The target is a bacterial protein with an HxlR-type helix-turn-helix domain. Its sequence, which may cover only that domain, is: MRSDCPISFLLDLFGDKWSFLVIRDLLQGKKFYKEFSASKEGIATNILSDRLKKLEANGIVVSKVCEELRTKKEYSLTEKGKDLIPIIIDMILWSDKYQEGLDVPEGLVEREQQDRQALITEIKAGL

The site combines helices, strands and loops, and is rich in basic side chains. Against it we set an 84-residue helical minibinder, starting from this sequence: SPQAELLAFFEEEYRKIKYRFENESPTLEELADFVDALVTMVFLSEDIYNESSDEGLRRRAAVAIGKYNALIGKVRARKAELAQ

A model of the two together, with the target as the first chain:
């Protein structure tokens, strides 16, 4: 590790736009390579493959081979990965504050204002 | 061995995907399914390559990885053409 800065440490683990978009898709309930590949941002397949390996190597994501179809892997967030949920919420809130017209998840802002911890717990439970 | 059995299973799946890709007019969704399966087969074949001490299995896995990646490249190119 080149720096003992906590922000630098975090960026070394997953600090690129493609890694965060995969994490977003996982938080939305997507689990399979083809679902990540179908995202509207158009991630190139070689980049997606590399980022999935990186996220797994760093303990953010785990994968399991499907019992019924041995050529298919199901990806999910680890507990370490789920601990990014509060950070992702704040990224969404910041973006909403400074840019109109973004596709903010329905009711997210209101629920966060009412009870942030309940929102976090609800999101984790849906994973 | 379980590793040899898995590589043999992947070789049969590769032949099925290759045949469908070359001889059937797969849709964009089917091409995405082919890439999904082939990528998984590459990942698991890489695990065998890295974990096995059997040089024969390592060589089989390395050959398989090369074949699967080559087909991935062809499927990706066809998918990009159809998406235009």
């Amino acid at each position: 590790m080149r720096s003992d800065c906590p922000i630098s440490f975090l960026l070394d683990l997953f600090g690129d736009k493609w890694s965060f978009l995969v994490i977003r898709d996982l938080l939305q309930g997507k689990k399979f390579y083809k679902e990540f590949s179908a995202s509207k941002e158009g991630i190139a397949t070689n980049i997606l493959s590399d980022r999935l390996k990186k996220l797994e190597a760093n303990g953010i994501v785990v994968s399991k081979v499907c019992e019924e179809l041995r050529t298919k892997k199901e990806y999910s967030l680890t507990e370490k990965g789920k601990d990014l949920i509060p950070i992702i919420i704040d990224m969404i809130l910041w973006s909403d504050k400074y840019q109109e017209g973004l596709d903010v998840p329905e009711g997210l802002v209101e629920r966060e204002q009412q009870d942030r911890q309940a929102l976090i717990t609800e999101i984790k439970a849906g994973l | 061995s379980p590793q040899a059995e898995l590589l043999a299973f992947f070789e049969e799946e590769y032949r099925k995907i290759k045949y469908r890709f070359e001889n059937e007019s797969p849709t964009l969704e089917e091409l995405a399914d082919f890439v999904d399966a082939l990528v998984t087969m590459v990942f698991l074949s890489e695990d065998i390559y890295n974990e096995s001490s059997d040089e024969g299995l390592r060589r089989r896995a390395a050959v398989a990885i090369g074949k699967y990646n080559a087909l991935i490249g062809k499927v990706r190119a066809r998918k990009a053409e159809l998406a235009q």

On the target, Y33, K34, T45, S49 and K53 lie in helices, V65, K73 and Y75 in strands, and F32, R70, T71 and K72 in loops. All structures and binding outcomes here are computer predictions, not measurements. Each variant is made from, and compared with, the best design so far, called the working design.

Engineered into helix 3 of the starting design, K79T tightens predicted binding. The lysine only grazes target S37, and the threonine has no lasting partner, so contacts do not explain the gain. Removing a positive charge near a basic site may help. K79T enters the working design.

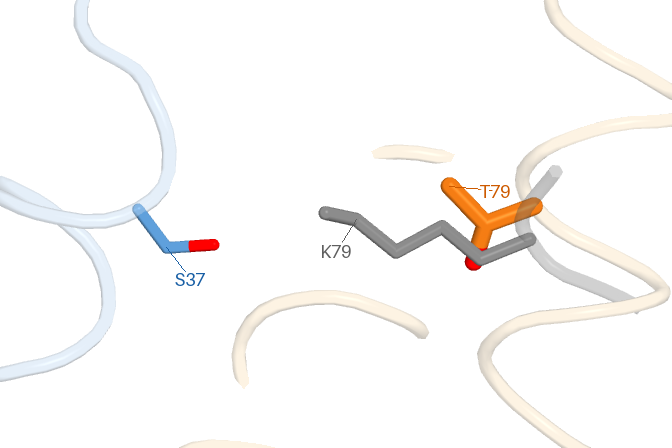
K79T beside target S37, with the old side chain gray, the new one orange and target residues blue. These views use one predicted model apiece and draw its polar contacts as dashes; the text follows the consensus of the predictions, so the two can differ.

The effect of F43Q, in helix 2, is a large drop in modelled binding. The phenylalanine rests against target S49 and K53, whereas the glutamine variant cannot be placed reliably on the target. A flexible, polar amide is probably a poor substitute for a broad nonpolar ring. F43 stays.

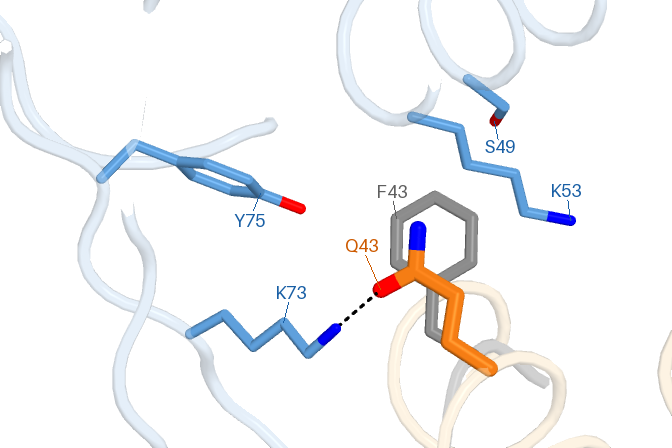
F43Q with target S49, K53, K73 and Y75.

Next we examine L6W in helix 1. Predicted binding is essentially unaffected. Tryptophan lies against target R70, which leucine hardly reaches, while binder F9 replaces F10 against target T71. The contacts seem to be reshuffled without net benefit, and we keep L6.

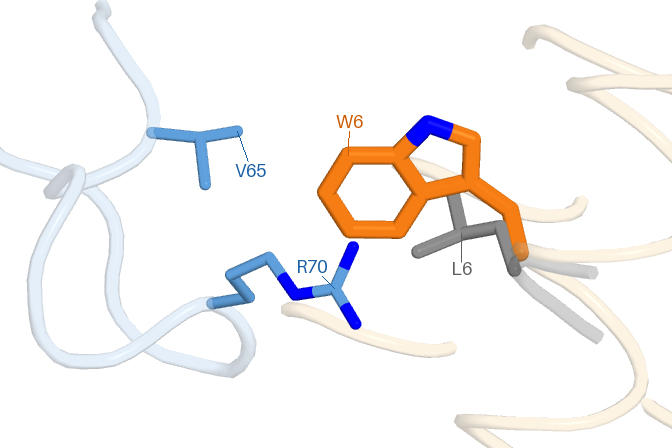
L6W with target V65 and R70.

For T40Y, in helix 2, we expect binding to be far weaker than the working design's. The threonine hydrogen-bonds to the backbone of target T71 and nestles against T71, K72 and K73. With tyrosine, no dependable bound arrangement emerges. Its ring is likely too large for this spot and holds its hydroxyl too far out to make the same bond. T40 is retained.

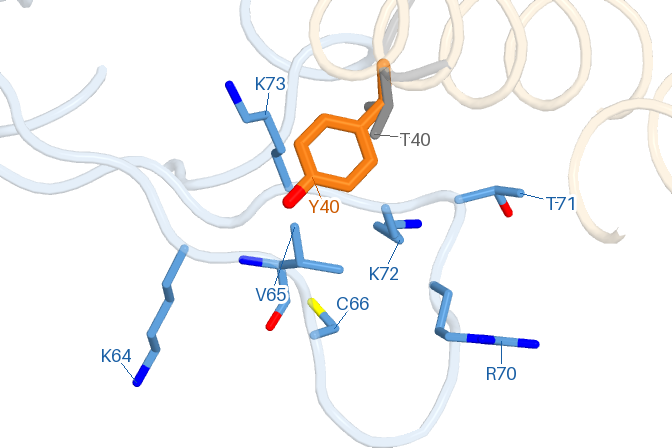
T40Y, laid onto the earlier design's pose, with target K64, V65, C66 and R70 through K73.

With E13S applied to helix 1, computed binding is reduced. Glutamate leans on target T71, but the shorter serine only brushes it. Binder F9 picks up contact with T71, while binder D36 loses its hydrogen bond to the backbone of target Y33. Side-chain reach appears to matter here, and E13 stays.

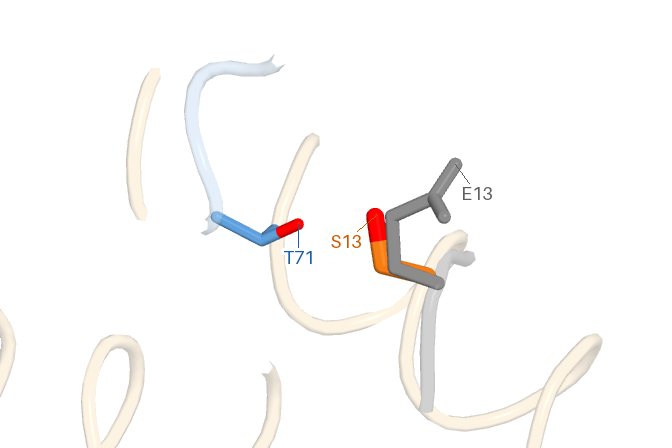
E13S with target T71.

Introduced into helix 1, F9L greatly loosens predicted binding. The phenylalanine lies against target R70, and with leucine the binder's placement becomes uncertain. An aromatic face suits arginine's flat guanidinium group, which may be what leucine lacks. The mutation is set aside.

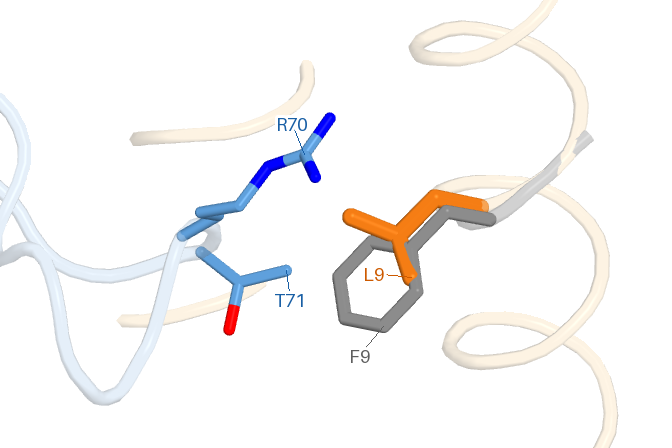
F9L with target R70 and T71.

The effect of E13G is a sharp fall in modelled binding. Glycine removes the side chain that meets target T71, and the complex has no trustworthy geometry. Glycine also tends to destabilize helices, which could explain why it costs more than serine. The working design is unchanged.

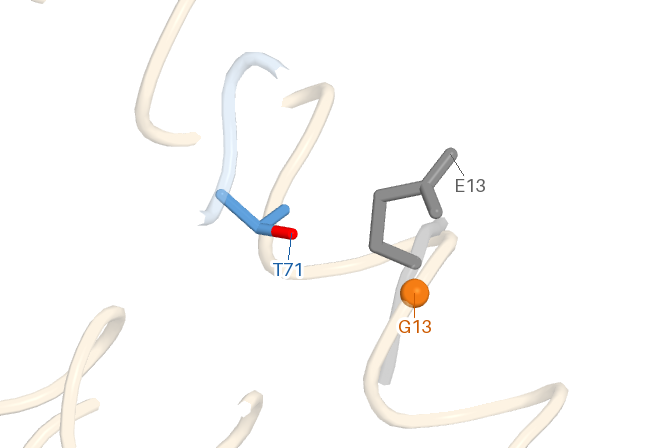
E13G with target T71.

Now consider D36E in helix 2. Predicted binding is greatly enhanced. Like aspartate, glutamate sits against target Y33 and K34 and hydrogen-bonds to their backbone, but it also reaches target K72. Elsewhere, binder E29 gains a salt bridge to target K34 and binder A32 settles against that lysine, although binder T40 loses touch with target K73. The extra methylene plausibly lets the helix seat better while the carboxylate keeps its bonds. D36E joins K79T in the working design.

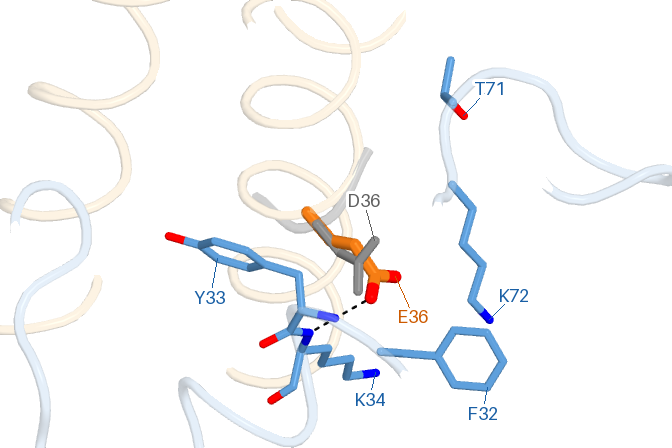
D36E with target F32, Y33, K34, T71 and K72.

For R76K, in helix 3, we expect binding on par with the working design's. Lysine keeps the positive charge and the hydrogen bond to target T45, but gives up arginine's packing against that residue. That packing apparently contributes little. The mutation is not carried forward.

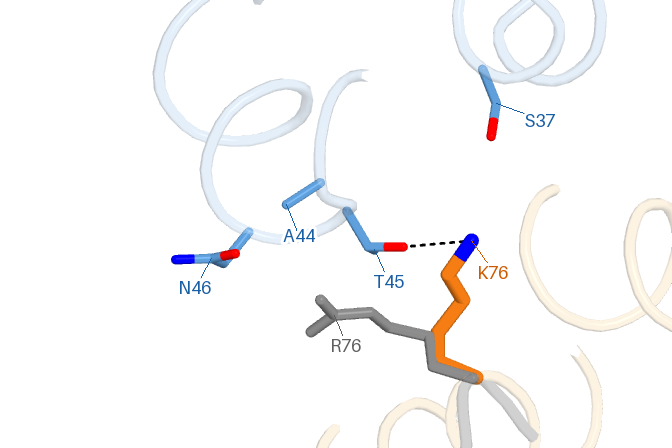
R76K with target S37, A44, T45 and N46.

With F43I applied, computed binding is reduced. Isoleucine loses the ring's contacts with target S49 and K53 and only skims target K73 and Y75. Meanwhile, binder T40 takes over from L44 against K73. Hydrophobicity alone seems insufficient without the ring's reach and shape, so F43 remains.

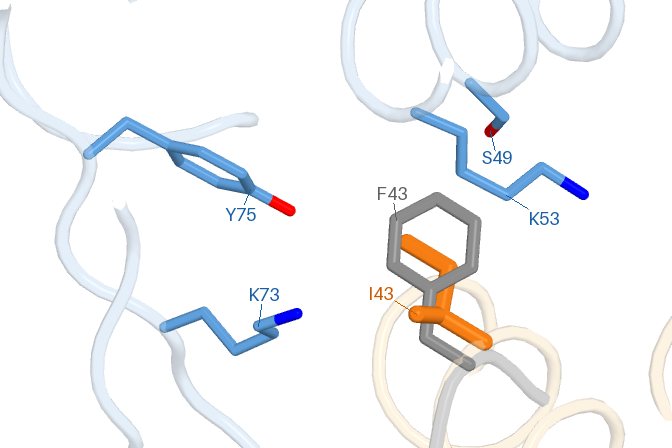
F43I with target S49, K53, K73 and Y75.

Engineered into the working design that now carries E36, F9L loosens predicted binding. This time leucine does rest against target R70, as phenylalanine does, and the penalty is smaller than before. Perhaps the improved helix 2 interface holds the binder in place, while the ring remains the better partner for arginine. We keep F9.

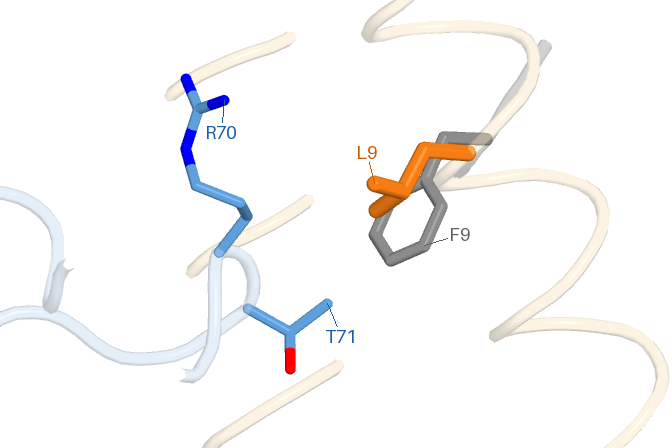
F9L in the E36 background, with target R70 and T71.

The effect of E36Y is a large loss of modelled binding. Glutamate bonds to the backbone of target Y33 and K34 and contacts K72, whereas the tyrosine variant finds no convincing fit. A carboxylate is well suited to accepting hydrogen bonds from backbone amides, and a bulky phenol probably cannot reproduce that geometry. E36 stays.

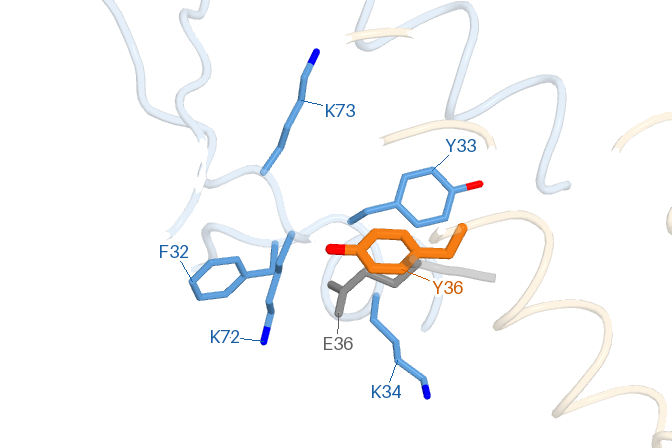
E36Y with target F32, Y33, K34, K72 and K73.

Here F43Q is examined again, now alongside E36. Predicted binding is greatly diminished. Glutamine forms hydrogen bonds to target K73 and Y75, but the packing against target S49 and K53 is gone. New hydrogen bonds need not repay lost packing, presumably because polar groups must give up water to make them. The variant is dropped.

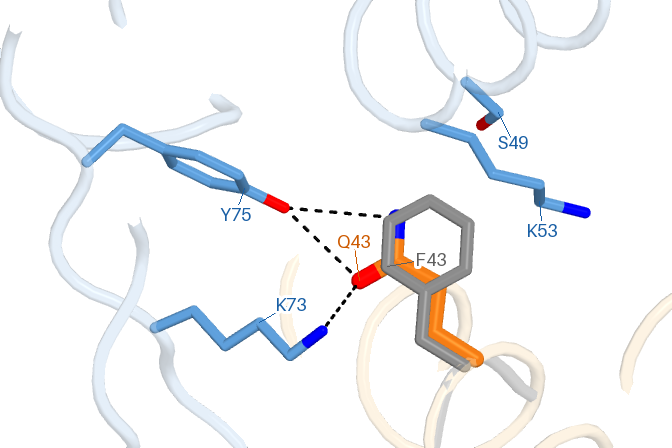
F43Q in the E36 background, with target S49, K53, K73 and Y75.

For V35M, in helix 2, we expect binding much like the working design's. Methionine lies against target Y33 and T45, which valine scarcely meets, but binder R76 loses its packing against T45. The changes may offset each other, or this packing may simply matter little. V35 is retained.

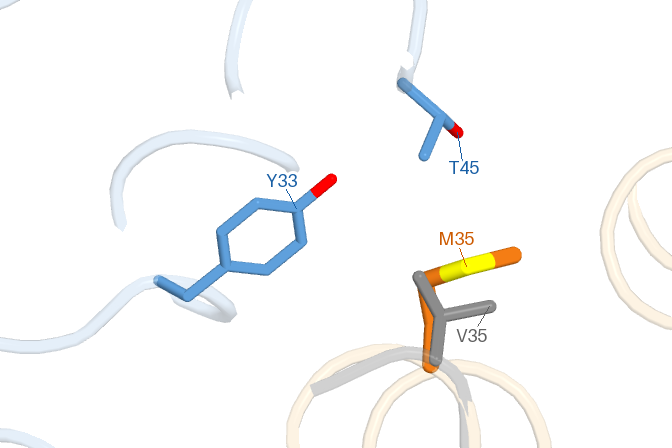
V35M with target Y33 and T45.

With V39A applied to helix 2, computed binding falls steeply. Valine presses against target Y33, and the alanine variant has no well-defined bound position. Trimming the branched side chain likely leaves a gap beside the aromatic ring. We keep V39.

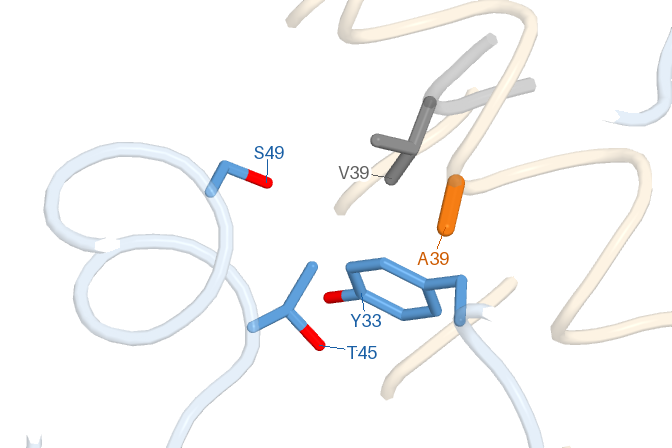
V39A with target Y33, T45 and S49.

Introduced into helix 3, R76D tightens predicted binding. Aspartate hydrogen-bonds to target T45 without arginine's packing. Lisine-like contacts of this kind gave no gain in R76K, so contacts alone do not explain the result. Charge is the likelier cause, since an acid should suit this basic site better than either positive residue. R76D enters the working design.

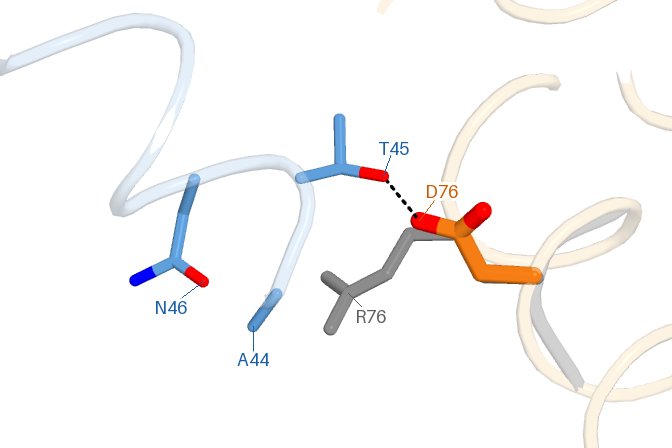
R76D with target A44, T45 and N46.

The best design of the series carries D36E, R76D and K79T, and is predicted to bind far better than the start, with a confidently modelled interface. Its sequence is: SPQAELLAFFEEEYRKIKYRFENESPTLEELADFVEALVTMVFLSEDIYNESSDEGLRRRAAVAIGKYNALIGKVDARTAELAQ

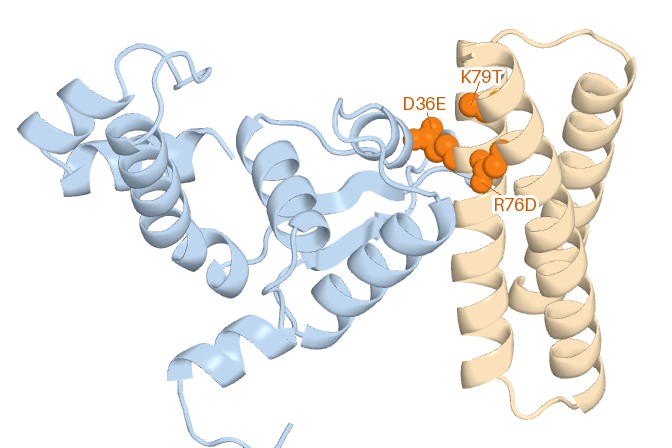
The final complex, with the target pale blue, the binder pale orange and the side chains that differ from the start as orange spheres.

For this target, the predictions favor an interface carried mainly by binder helix 2. Position 36 prefers glutamate, bonded to the backbone of target Y33 and K34. Position 39 favors valine's nonpolar bulk against target Y33, position 40 a compact threonine bonded to the backbone of target T71, and position 43 an aromatic ring against target S49 and K53. Helix 1 supports these with an aromatic F9 on target R70 and the long side chain of E13 on target T71.

Around this core, the predictions favor less positive charge, with aspartate at binder position 76 and neutral threonine at 79. In the final model, binder E29 and D33 also pair with target K34, E46 with target K53, and E5 with target R70, though no variant tests those acids. Extra bulk at binder position 6 or 35 brings no predicted benefit. The changes to avoid, by these predictions, are tyrosine at 36 or 40, shorter side chains at 13 or 39, and loss of the ring at 9 or 43, even in exchange for new hydrogen bonds.